# Minibinder substitutions against a Lichtheimia mitochondrial translocase subunit

The starting design was a helical minibinder of 88 residues, resting mainly by its fourth and fifth helices on a mitochondrial import inner membrane translocase subunit from Lichtheimia. The target sequence may represent only one domain. All structures and binding effects here were computed, and none was tested experimentally.

Target sequence: MADGEQGLPGGLGGVSTDPTTPKQTVDDYLKQYGGPNSALSKNCDPECSAAADEQKRQECYKTCIKAIAPLMDLPEPQF

Starting binder sequence: SLSKKEKKKKILKILKKMPVDPDEKEFLRNSKNFSAKDLDLFLEGAEEMAKAEKGEYKKTMLRAAKRMKKKSGKKEVAELFLAAMAAA

Predicted complex (target, then binder):
């Protein structure tokens, strides 16, 4: 039911399930669950903030967050 | 066996020898409600980190934190450990 309705060639549910709908970003995850005194940021920032480019930085944070988040009972990231 | 106070002193002694800048006041504040078992788990992890080679710090830290969460049954011990062992 992309809006829950039959015949939804442009229904609202389509927007929320549209492949172009942005997933959660690393920056959004860090804004919500990180911070300069948080275990998440303290552990991931030194390694990942020094990455050579944005793609490598993103991959570094995704890997680091996935390893640490379950230890802090944080939700699994939706990257 | 050692009292909680003595265990905390041992932990702080190890942290002060490591290449981190331990916040003693913050550690004491955040470990106020730790049990003796929680402090033993933390101490065990701190000793492992003090022996770890430079290239094995992250792996050792994560292994110790996973063990703490499993054995303590709560995130607070592992969370404080991860924060304390992070490189400054």

On binder helix 4, Lys58 formed a salt bridge with target Glu47, and Met61 lay against target Asn43. Binder Lys66 and Lys69 both leaned on target Leu71, with Lys69 also pairing with target Asp73.

On helix 5, binder Lys75 met target Met72 and Asp73, and binder Glu79 rested on Met72. Binder Leu82 touched Leu71 and made a backbone hydrogen bond to Asn43. Near the binder's end, Ala83 sat against target Ala39, and Ala86 against target Lys42 and Asn43.

A script chose the substitutions, all in the binder. Each variant was built on, and compared with, the best design so far.

## 1. Pro19Glu

Pro19Glu was expected to lower affinity for the target. Neither side chain at this loop position made a lasting target contact, so the interface offered no explanation. Proline may have helped hold the loop in shape. The starting design was kept.

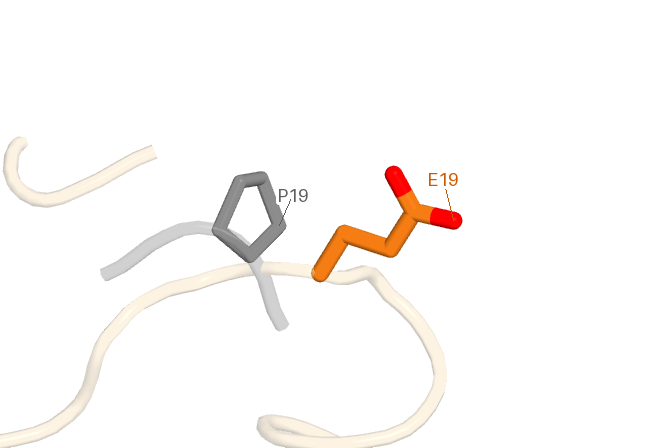
Pro19Glu, with no target residue near enough to draw; close-ups show old side chains in gray, new ones in orange and target residues in blue. Each close-up shows one of several predicted models, with close polar atoms joined by dashes; the description keeps to bonds found in a majority of the models.

## 2. Lys69Arg/Glu79Asp/Leu82Val/Ala83Lys

Given Lys69Arg/Glu79Asp/Leu82Val/Ala83Lys, the variant was expected to fall far short of the starting design in binding. It could not be placed reliably on the target. The original residues had reached target Ala39, Asn43, Leu71, Met72 and Asp73, so much of the interface changed at once and no single substitution could be blamed.

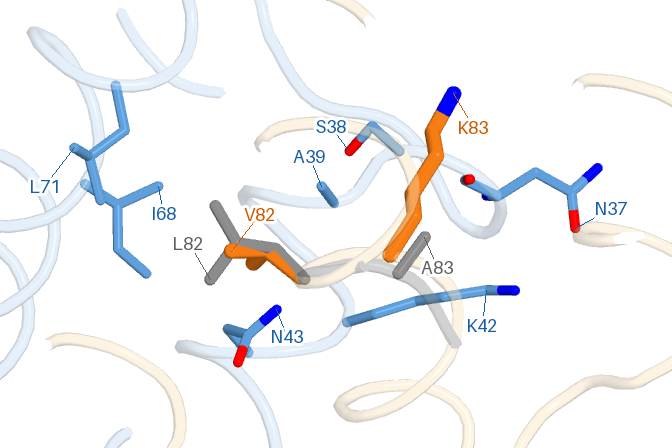
Leu82Val and Ala83Lys laid onto the earlier pose, near target Ala39, Lys42, Asn43, Ile68 and Leu71.

## 3. Glu79Leu

Under Glu79Leu, predicted affinity moved sharply downward, and the binding pose became uncertain. Glu79 on helix 5 had rested against target Met72. Leucine would seem a natural partner for methionine, but this partly exposed position may have needed a polar tip as well as a carbon stem.

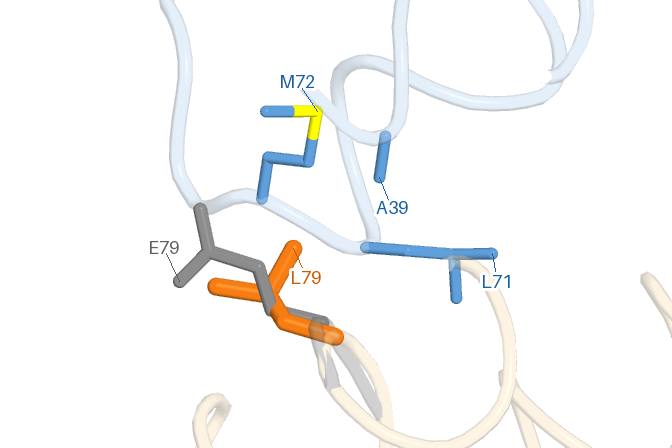
Glu79Leu beside target Ala39, Leu71 and Met72.

## 4. Lys75Ile

For the Lys75Ile variant, predicted affinity fell relative to the starting design. Isoleucine on helix 5 still touched target Met72 and Asp73, and binder Asp23 and Glu26 gained salt bridges with target Lys42. A plausible cost was that a purely hydrocarbon side chain offered nothing to the carboxylate of Asp73.

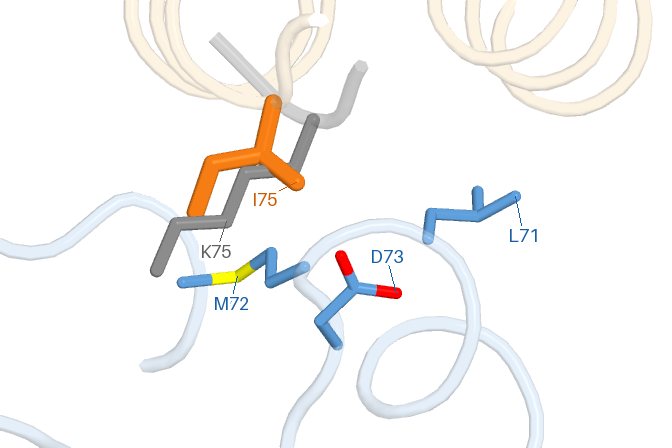
Lys75Ile beside target Leu71, Met72 and Asp73.

## 5. Leu62Tyr/Ala65Glu/Leu82Lys/Ala83Leu

Leu62Tyr/Ala65Glu/Leu82Lys/Ala83Leu was expected to lower affinity greatly, and no dependable complex emerged. Binder Leu62, Ala65 and Leu82 had all bordered target Leu71, while Ala83 had met target Ala39. Bringing charges and a large ring to the greasy surface around Leu71 may have disrupted it, though the individual effects were not separated.

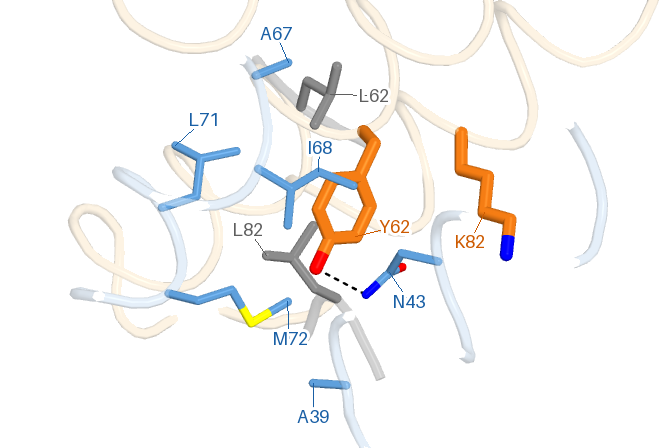
Leu62Tyr and Leu82Lys near target Ala39, Asn43, Ala67, Ile68, Leu71 and Met72.

## 6. Leu62Phe

Given Leu62Phe, the variant was expected to bind far less well than the starting design. Leu62 on helix 4 had only grazed target Ala67, Ile68 and Leu71, and with phenylalanine the pose was no longer trustworthy. The light contact apparently did not mean there was room for a rigid ring.

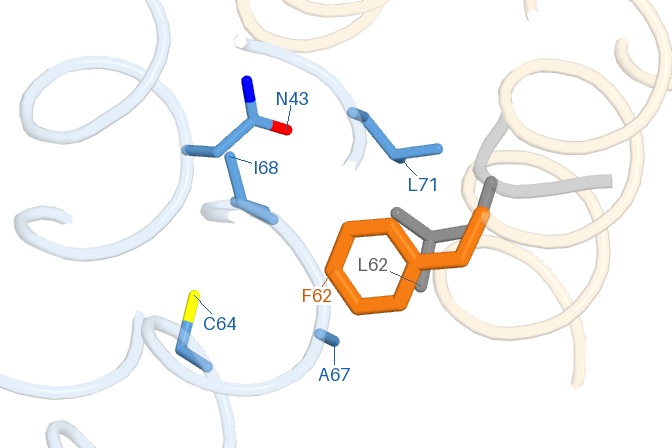
Leu62Phe near target Asn43, Cys64, Ala67, Ile68 and Leu71.

## 7. Leu82Phe

Under Leu82Phe, modelled affinity dropped steeply, leaving no well-defined binding mode. Leu82 had fitted against target Leu71 while hydrogen bonding through the backbone to target Asn43. Phenylalanine preserved the hydrophobic character, so the likelier problem was its size and shape, which could have pushed helix 5 away from both partners.

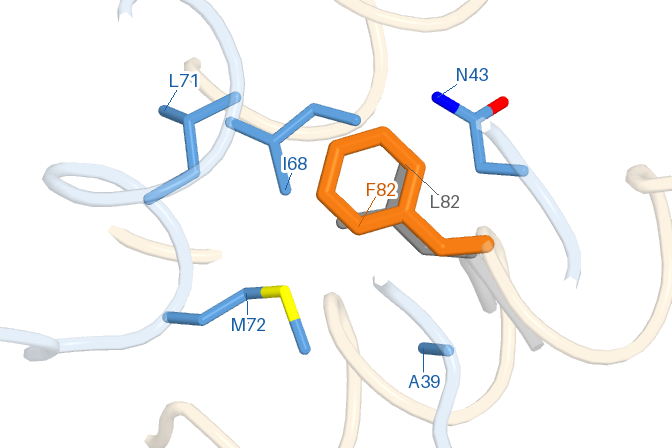
Leu82Phe among target Ala39, Asn43, Ile68, Leu71 and Met72.

## 8. Ala78Leu

For the Ala78Leu variant, computed affinity fell heavily. Ala78 on helix 5 had just brushed target Leu71, and the leucine version found no convincing placement. A small residue here may have been what let the helix approach the target closely.

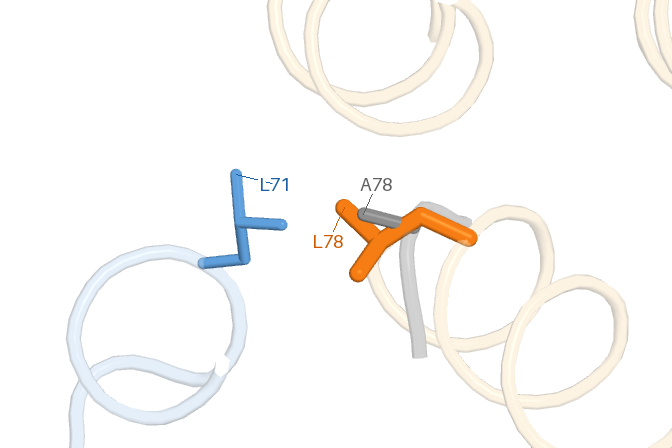
Ala78Leu next to target Leu71.

## 9. Ser35Thr/Glu53Lys/Lys58Ser/Ala78Leu

Ser35Thr/Glu53Lys/Lys58Ser/Ala78Leu was expected to weaken binding severely, and its pose was unresolved. Binder loop residues Ser35 and Glu53 had made no stable target contact, whereas Lys58 had paired with target Glu47, which serine could not do by charge. Ala78Leu alone had already caused a large predicted loss, so the cost of removing that salt bridge remained unknown.

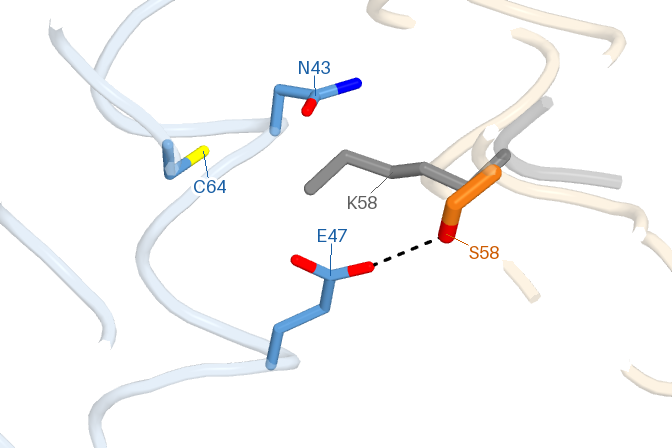
Lys58Ser near target Asn43, Glu47 and Cys64.

## 10. Leu62Glu

Given Leu62Glu, the variant was expected to trail the starting design by a wide margin. Glu62 pressed on target Leu71 and binder Glu26 gained a salt bridge with target Lys42, but binder Met61 lost its contact with target Asn43. A carboxylate probably suited this nonpolar patch poorly. Together with Leu62Phe, the result suggested that both shape and hydrophobicity mattered here.

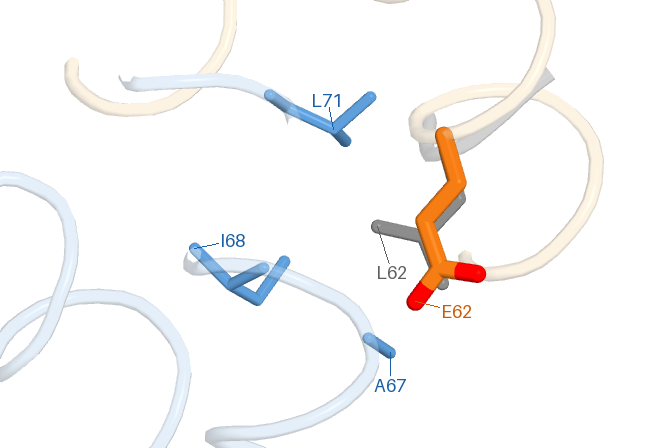
Leu62Glu beside target Ala67, Ile68 and Leu71.

## 11. Lys66Pro

Under Lys66Pro, predicted affinity moved downward. Proline still touched target Leu71, binder Leu62 settled against target Ala67, and binder Lys69 gained a hydrogen bond to the backbone of target Pro70. These contacts did not account for the loss. Proline lacks a backbone amide hydrogen and may have strained helix 4. The starting design remained the best so far.

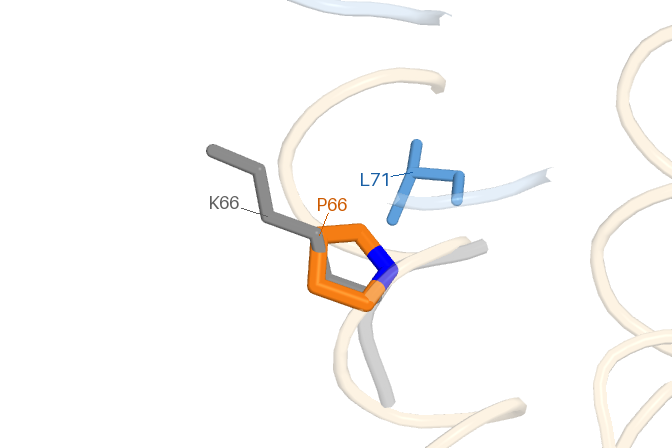
Lys66Pro next to target Leu71.

## 12. Lys75His

For the Lys75His variant, predicted affinity rose. Histidine kept the contacts with target Met72 and Asp73 and added a hydrogen bond to Asp73, although binder Met61 loosened from target Asn43. The ring could both lie against methionine and donate a hydrogen bond, a combination that isoleucine lacked. This variant became the best design so far.

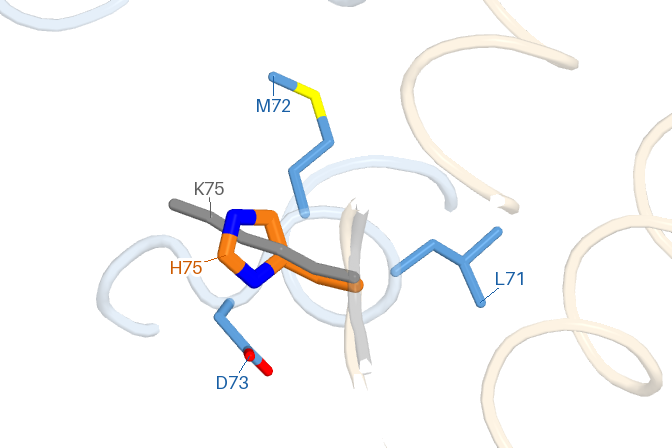
Lys75His beside target Leu71, Met72 and Asp73.

## 13. Ala86Trp

Ala86Trp was expected to reduce affinity substantially from that of the His75 design. In the binder's terminal loop, tryptophan retained alanine's contacts with target Lys42 and Asn43 and reached target Pro46, while binder Met61 returned to Asn43. The broader contact did not help, perhaps because the bulky ring sat awkwardly against a largely polar surface.

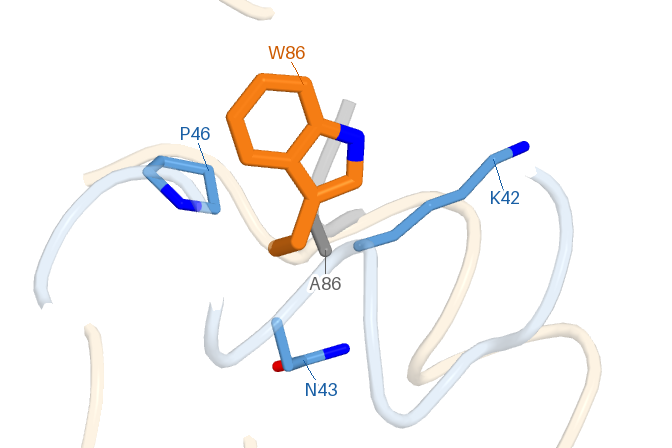
Ala86Trp against target Lys42, Asn43 and Pro46.

## 14. Asp23Glu

Given Asp23Glu, the variant was expected to fall short of the best design so far. In that design, binder loop residue Asp23 formed a salt bridge with target Lys42. Glutamate held no lasting target contact, though binder Met61 regained Asn43. The charge was unchanged, so the extra methylene may have put it out of position.

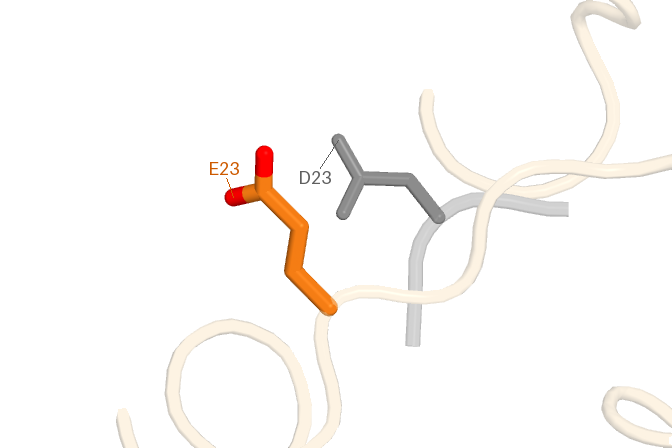
Asp23Glu with the old binder laid onto the new pose and no target residue near enough to draw.

## 15. Glu26Gln/Leu62Phe/Lys66Pro/Ala86Phe

Under Glu26Gln/Leu62Phe/Lys66Pro/Ala86Phe, predicted affinity moved far downward, with no credible docking arrangement. Glutamine removed the charge through which Glu26 on helix 2 had paired with target Lys42, and phenylalanine added bulk at position 86, beside target Lys42 and Asn43. Leu62Phe and Lys66Pro, both near target Leu71, had each been unfavorable alone, so the other substitutions could not be judged.

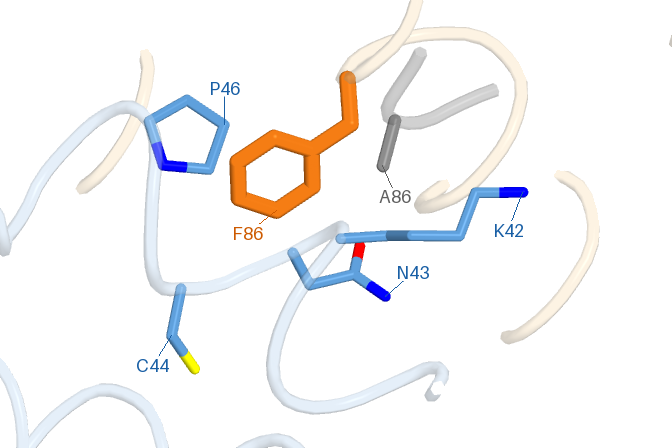
Ala86Phe near target Lys42, Asn43, Cys44 and Pro46.

## 16. Asp23Gln/Lys69Val/Glu79Phe/Leu82Thr

For the Asp23Gln/Lys69Val/Glu79Phe/Leu82Thr variant, computed affinity fell sharply and the binder's placement was unclear. The first two substitutions removed the charges that had paired with target Lys42 and Asp73. The others put a ring beside target Met72 and shortened the side chain that had met target Ile68 and Leu71. Any of these could have contributed.

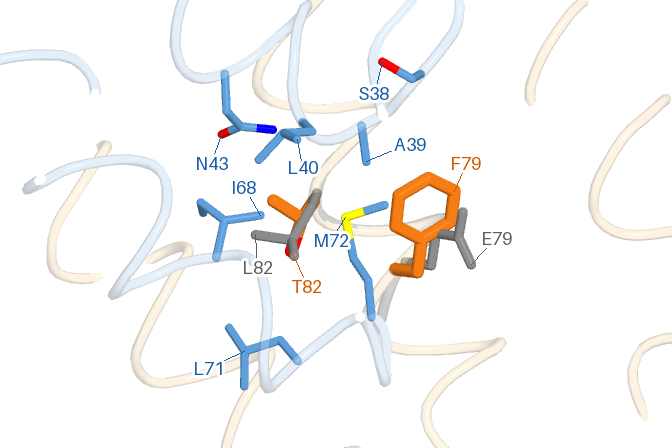
Glu79Phe and Leu82Thr laid onto the earlier pose, near target Ala39, Asn43, Ile68, Leu71 and Met72.

## 17. Arg29Lys/Thr60Ile/Met61Lys/Ala83Leu

Arg29Lys/Thr60Ile/Met61Lys/Ala83Leu was expected to raise affinity. On helix 4, Lys61 hydrogen bonded to target Asn43, which methionine had only skimmed. On helix 5, Leu83 kept the contact with target Ala39 and extended to target Lys42, while binder Leu82 lost touch with target Ile68. Positions 29 and 60 made no persistent target contact before or after.

The hydrogen bond and added packing were plausible contributors, but neither was isolated, and Ala83Leu had also appeared in the unfavorable variant 5. All four substitutions were carried forward with His75.

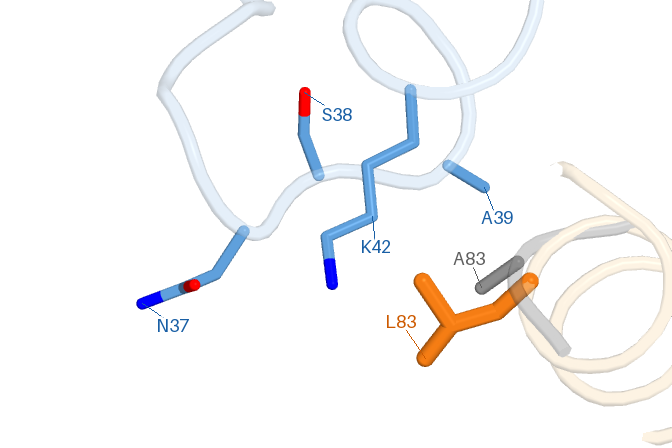
Ala83Leu near target Asn37, Ser38, Ala39 and Lys42.

## 18. Glu53Ala

Given Glu53Ala, the variant was expected to bind far more weakly than the best design so far, and it lacked a reliable pose. This binder loop residue had not engaged the target, so contacts did not explain the result. Glutamate may have supported the binder's own structure, and it was retained.

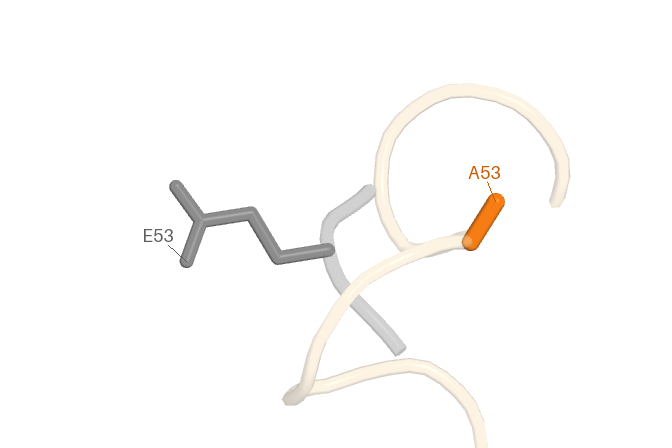
Glu53Ala laid onto the earlier pose, with no target residue near enough to draw.

## 19. Lys66Arg

Under Lys66Arg, predicted affinity moved upward, and the substitution was kept. Arginine on helix 4 lay against target Leu71, as lysine had, so the contacts left the gain unexplained. Its flat guanidinium group may have covered the leucine better while, unlike proline, preserving a regular helix.

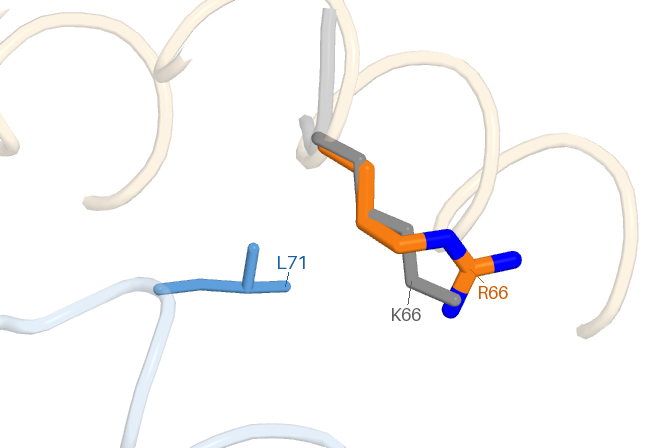
Lys66Arg next to target Leu71.

## The final design

Variant 19 was the best overall, carrying Arg29Lys/Thr60Ile/Met61Lys/Lys66Arg/Lys75His/Ala83Leu. It was predicted to bind far better than the starting design, and its interface was modelled with confidence.

Final binder sequence: SLSKKEKKKKILKILKKMPVDPDEKEFLKNSKNFSAKDLDLFLEGAEEMAKAEKGEYKKIKLRAARRMKKKSGKHEVAELFLLAMAAA

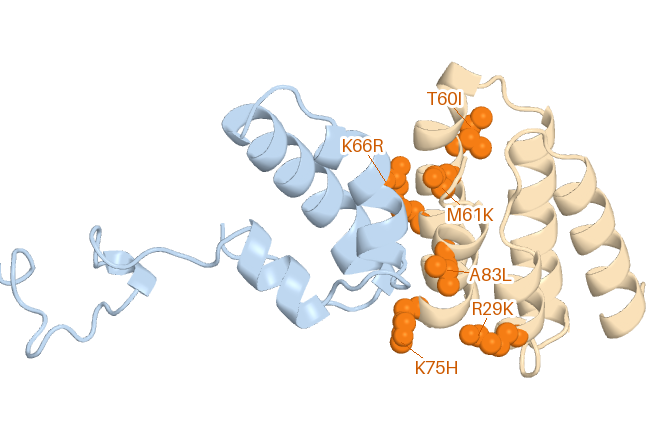
The final complex, with the target in pale blue, the binder in pale orange and side chains that differ from the start as orange spheres.

## What the predictions favor for this target

The predictions favored a close fit around target Leu71, supplied by binder Leu82 and the long side chains of Arg66 and Lys69. Nearby, leucine at binder position 62 and alanine at 78 were preferred to the replacements tried, despite their light contacts.

Around that center, the models favored polar partners. Target Asp73 took a salt bridge from binder Lys69, which also hydrogen bonded to the backbone of target Pro70, and a hydrogen bond from binder His75. Target Met72 was covered by binder His75 and Glu79. Target Asn43 hydrogen bonded with binder Lys61 and, through the backbone, Leu82, while target Glu47 paired with binder Lys58. At the binder's end, Leu83 met target Ala39 and the small Ala86 met target Lys42. Support for Lys61 and Leu83 came only from a combined variant.

The predictions disfavored extra bulk at binder positions 62, 78, 82 and 86, a negative charge at 62, aliphatic replacements at 75 and 79, and proline within helix 4. They also favored keeping the binder's loop residues Pro19, Asp23 and Glu53, although none of these held a steady target contact in the final model.